Antibody substitutions at an arginine-rich surface of an excisionase family protein

The surface this antibody Fv covers is a short, arginine-rich helix and its neighboring loops and strands, with a small hydrophobic patch and an aspartate at the edges. It belongs to an excisionase family DNA binding protein from Actinomycetes. Every structure here is predicted, and every outcome is inferred from those predictions rather than measured.

Target: MERLLSVDDAAKVLGTTARFPRRLIAERRIRFVRVGRHVRIPESELQGFIDEGTVERLRLYPAGSG

Starting Fv: VH: QVQLQESGAELMKPGASVKLSCKTSGYTFTNFFIEWLKQRPGHGLEWVGEIYPDDGDTKYNEKFKGRATFTADTSSNMAYMQLSSLTTEDSAIYYCAREYRGPDGGLGYWGQGTSVTVSS VL: DIVMTQSPSSLSVSAGEKVTLSCKSSQSLYSSLLGVNILAWYQQKPGQAPKLLIYGASTRYSGVPDRFTGSGSGTDFTLTISSVQAEDLAVYYCQNLYSSPLTFGAGTKLELK

Numbering runs sequentially along each chain, not by an antibody scheme, and binder residues are marked heavy or light. Each trial is made from the best design so far, the baseline, and compared with it.

Trial 1 is heavy E35Q + light L34V. The glutamate grazes target R19, and the leucine rests on target F20. The calculation strongly disfavors the pair and finds no reliable binding pose. Less negative charge near the arginine or a shorter reach toward the aromatic ring could be responsible, but the two cannot be separated.

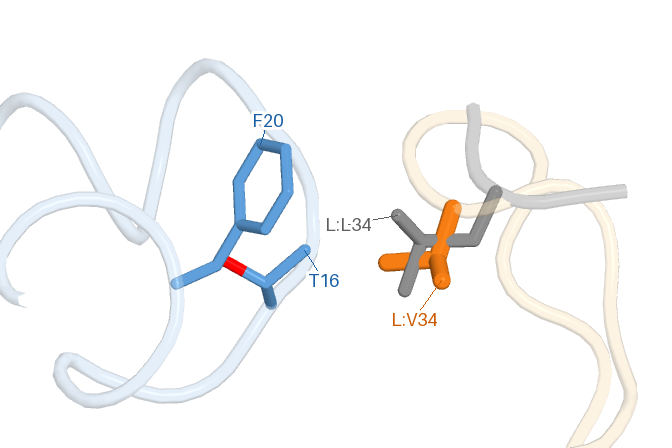
Light L34V overlaid on the baseline pose near target T16 and F20, with the old side chain gray, the new one orange and target residues blue. Throughout, dashed lines are the polar contacts of just the one model drawn; only those that persist from model to model count as bonds in the text.

Trial 2 combines heavy F33Y + light L33E. The phenylalanine lies against target A18, R19 and R22, while the leucine covers target L14 and F20. This variant is heavily disfavored, and its placement is uncertain. A carboxylate is plausibly a poor partner for a hydrophobic patch, though the added tyrosine hydroxyl may also be hard to accommodate.

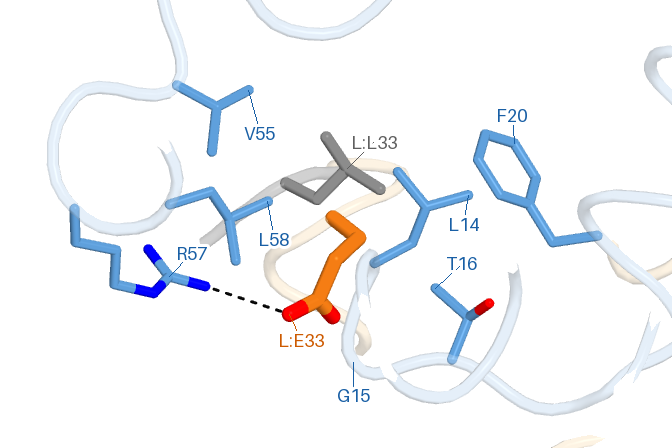
Light L33E with target residues including L14, T16, F20 and R57.

Trial 3 makes one substitution, heavy F32E, at a ring that leans on target R23. It is disfavored by a wide margin, with no dependable complex predicted. Glutamate could in principle pair with arginine, but the position seems to need aromatic bulk more than an opposite charge.

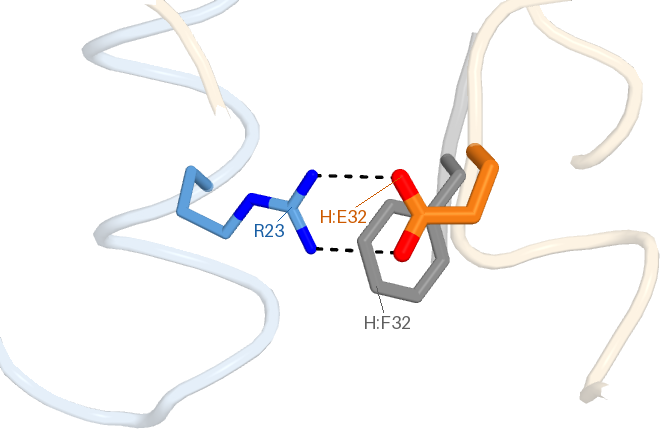
Heavy F32E with target R23.

In trial 4, heavy F33I + heavy P103S, the phenylalanine starts out against target A18, R19 and R22. The proline touches target R19, F20 and R23 and has a backbone hydrogen bond with R19. The calculation sharply disfavors the result and cannot place it confidently. Losing the flat ring, loosening the third heavy-chain loop, or both might spoil the fit to the helix.

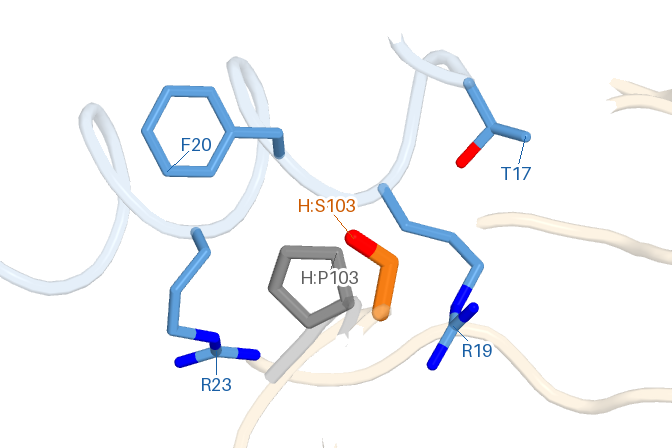
Heavy P103S overlaid on the baseline pose, with target T17, R19, F20 and R23.

Trial 5, heavy F32W + light L33K, replaces the ring on target R23 and the leucine on target L14 and F20. It is strongly disfavored and yields no trustworthy pose. Lysine would bring a charge to the hydrophobic patch and tryptophan needs more room, but this trial alone cannot say which matters.

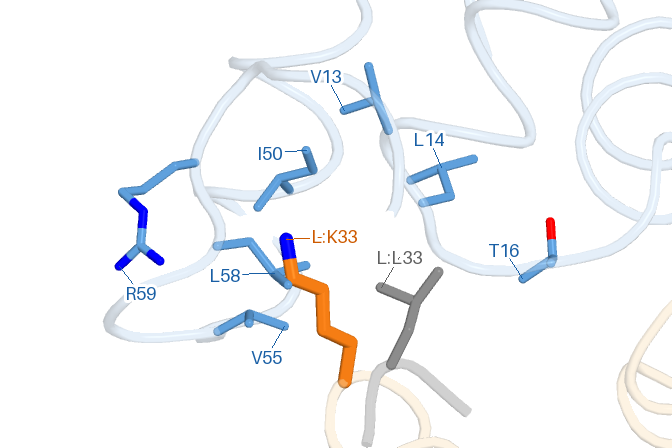
Light L33K overlaid on the baseline pose, with target residues including V13, L14 and T16.

Trial 6 is heavy K59R, at a lysine that forms a salt bridge with target D8. The calculation favors it, and it becomes the baseline. Arginine keeps the bridge, while heavy D57 no longer sits close to the like charge of target D8 and heavy G102 loses a backbone hydrogen bond with target R19. The broader guanidinium group may arrange the local charges better in this background.

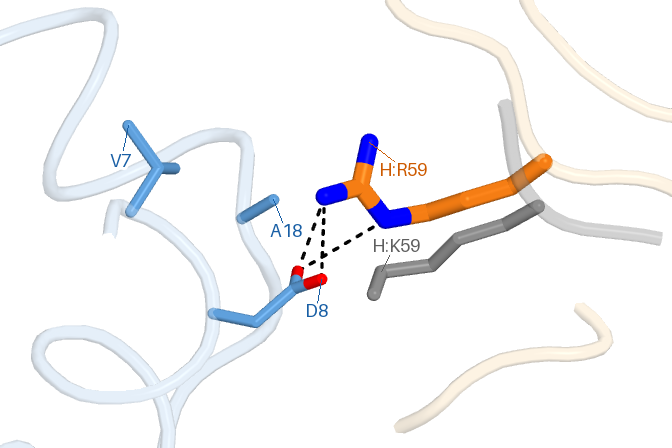
Heavy K59R with target V7, D8 and A18.

Trial 7, heavy R101K, alters an arginine that only brushes target R23 and the target's tail from Y61 to S65. The substitution is disfavored. Lysine makes no consistent target contact, and heavy P103 loses the packing it has against target Y61 in the baseline. Since the charge is unchanged, arginine's reach or shape may help hold the loop and tail together.

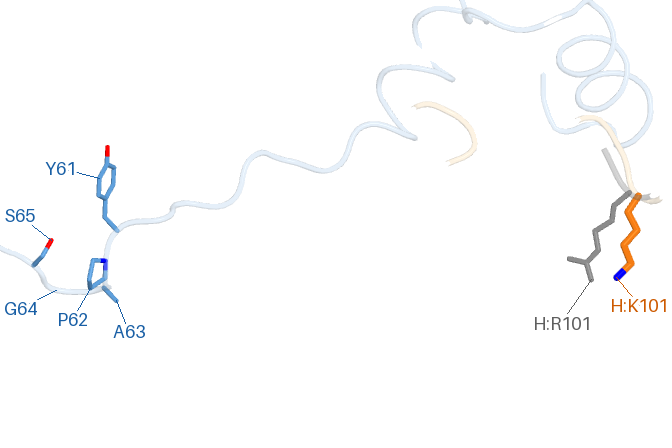
Heavy R101K with target Y61 through S65.

Trial 8 introduces heavy N31D where the asparagine has a backbone hydrogen bond with target R23 and touches target A26. The calculation is indifferent, so asparagine stays. Aspartate keeps both contacts but gains no salt bridge, which may be why the extra negative charge earns nothing.

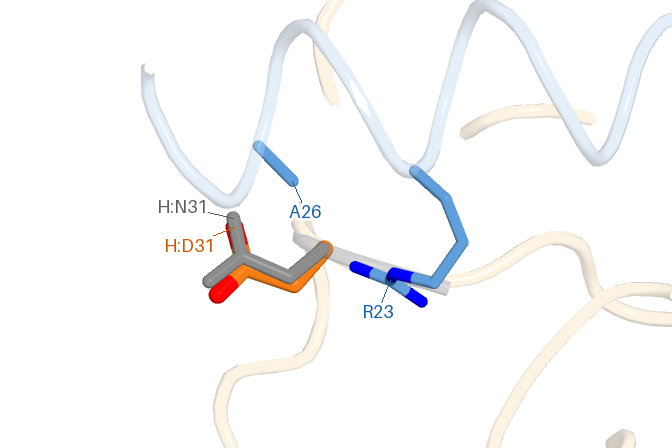
Heavy N31D with target R23 and A26.

Trial 9 pairs heavy F32W + heavy E99D. In the baseline, the phenylalanine contacts target R23 and G66, and the glutamate forms salt bridges with target R19 and R23. The pair is favored by the calculation, and both substitutions are carried forward. Tryptophan lies against target R23, and the shorter aspartate bridges only to target R19. That arginine also regains its backbone hydrogen bond with heavy G102 and picks up packing from light L97, while heavy P103 comes away from target R19, R23 and Y61.

The gain may come from a better fit around target R19, though neither substitution can be credited alone. Tryptophan's acceptance here also casts suspicion on light L33K in trial 5, although the backgrounds differ.

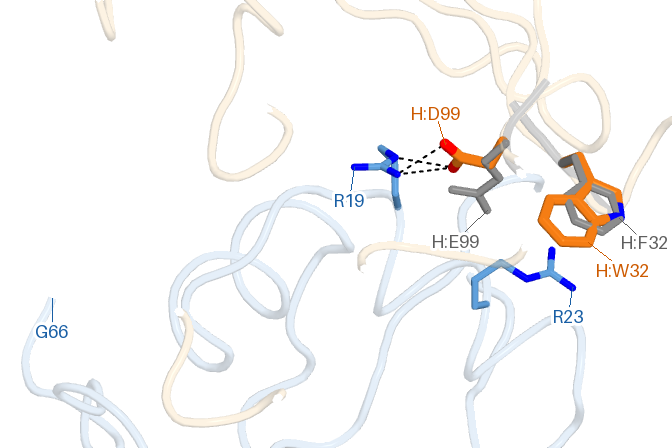
Heavy F32W + heavy E99D with target R19, R23 and G66.

Trial 10 is heavy E35R + light S99L, at residues in glancing contact with target R19 and T17, respectively. The calculation disfavors it heavily, leaving the pose unresolved. An arginine beside target R19 could repel it, and both this trial and trial 1 remove the same acid. Each includes a second substitution, however, so the case for heavy E35 is only suggestive.

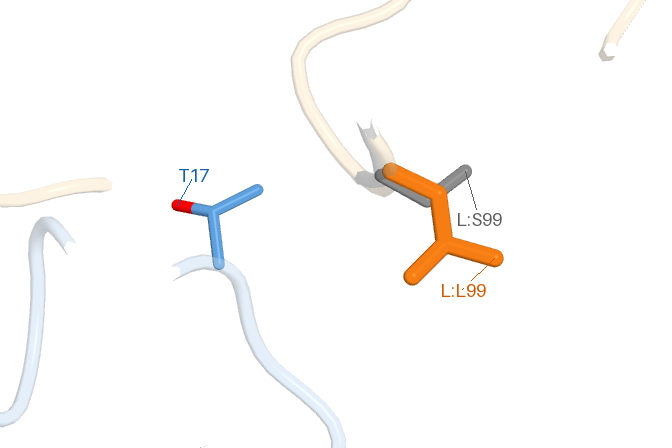
Light S99L overlaid on the baseline pose beside target T17.

Trial 11, heavy P103Q + light L33R, changes two residues that sit against target F20, the leucine also reaching target L14. This combination is strongly disfavored, and no convincing pose emerges. Putting polar and charged groups against the hydrophobic patch is a likely cause, with the loss of proline's rigidity another possibility.

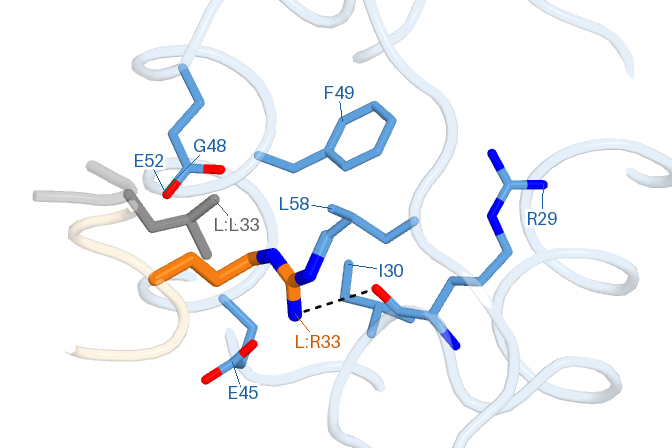
Light L33R with target residues including R29, E45, F49 and E52.

Trial 12 uses heavy Y52F to remove the hydroxyl from a ring packed against target R22. It is neither favored nor disfavored, and the baseline keeps tyrosine. Phenylalanine makes the same contact, suggesting that the ring does the work.

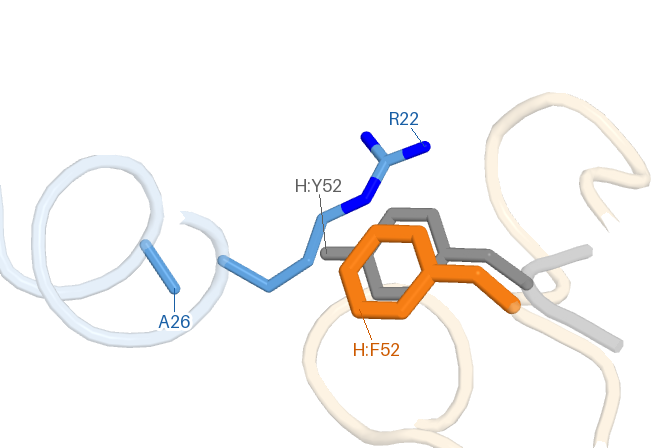
Heavy Y52F with target R22 and A26.

Trial 13 is the reversion heavy R59K, at an arginine that now bridges to target D8 and touches target A18. The calculation has no clear preference, so arginine remains. Lysine holds the bridge without the alanine contact, and heavy D57 again lies near target D8. Arginine's advantage in trial 6 thus appears to depend on the background, and the contacts do not explain why it fades.

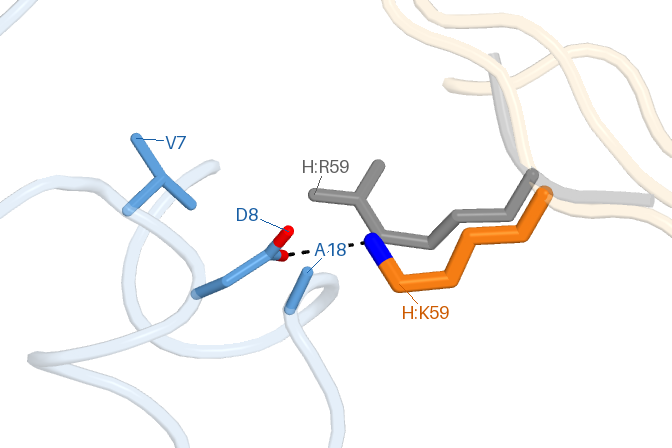
Heavy R59K with target V7, D8 and A18.

Trial 14, light S99Y, enlarges a serine that just reaches target T17. The calculation disfavors it. Tyrosine makes the same marginal contact, so the contacts offer no clear reason, although extra bulk might disturb the binder's own loops.

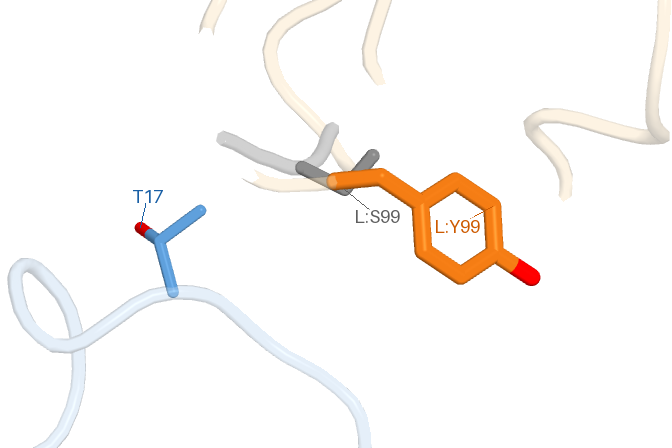
Light S99Y with target T17.

Trial 15 combines heavy D57Q + light S32E. The aspartate forms a salt bridge with target R22, whereas the serine has no regular partner on the target. The variant is disfavored by a large margin and cannot be placed reliably. Losing the charge pair is the more obvious explanation, but the new glutamate, next to the two light-chain leucines, could contribute.

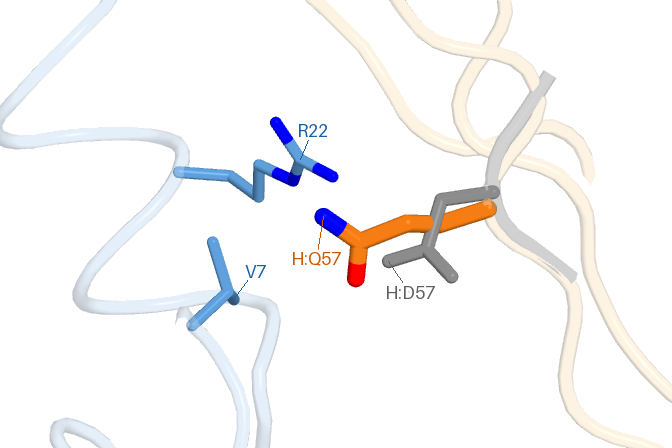
Heavy D57Q overlaid on the baseline pose, with target V7 and R22.

The best design overall comes from trial 9 and carries heavy F32W + heavy K59R + heavy E99D. The calculation strongly favors it over the start, and its interface is predicted with moderate confidence.

Final Fv: VH: QVQLQESGAELMKPGASVKLSCKTSGYTFTNWFIEWLKQRPGHGLEWVGEIYPDDGDTRYNEKFKGRATFTADTSSNMAYMQLSSLTTEDSAIYYCARDYRGPDGGLGYWGQGTSVTVSS VL: DIVMTQSPSSLSVSAGEKVTLSCKSSQSLYSSLLGVNILAWYQQKPGQAPKLLIYGASTRYSGVPDRFTGSGSGTDFTLTISSVQAEDLAVYYCQNLYSSPLTFGAGTKLELK

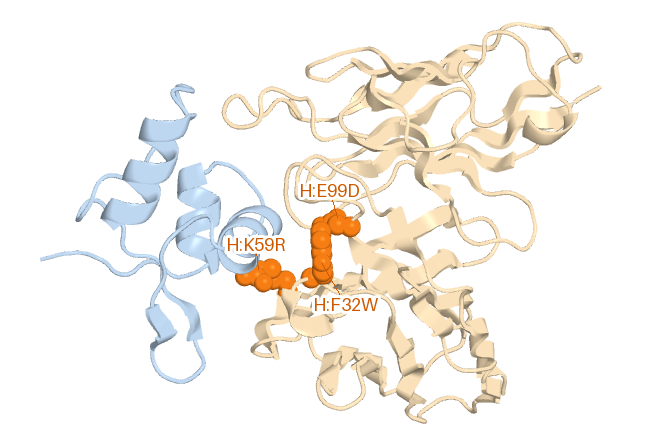
The whole final complex, with the target pale blue, the binder pale orange and side chains that differ from the start as orange spheres.

For this target, the predictions favor a binder that meets the arginines with both acids and aromatic rings. Heavy D99 pairs with target R19, heavy D55 and D57 with target R22, and heavy D54 with target R34. Heavy W32 covers target R23, heavy F33 lies across target A18, R19 and R22, and either tyrosine or phenylalanine serves at heavy 52. Target R19 is further held by backbone hydrogen bonds with heavy G102, heavy G105 and light L97.

Around that core, the predictions favor a positive side chain at heavy 59 facing target D8, with arginine at least as good as lysine, and nonpolar cover for the target's L14 and F20 patch from light L33, light L34 and heavy P103. They also prefer arginine to lysine at heavy 101, and serine to tyrosine at light 99.

They argue against adding acid simply because the target surface is basic, since that gains nothing at heavy 31 and costs a great deal at heavy 32. Charging light 33 and removing the acids at heavy 35 or 57 also look best avoided, though that evidence comes only from paired substitutions.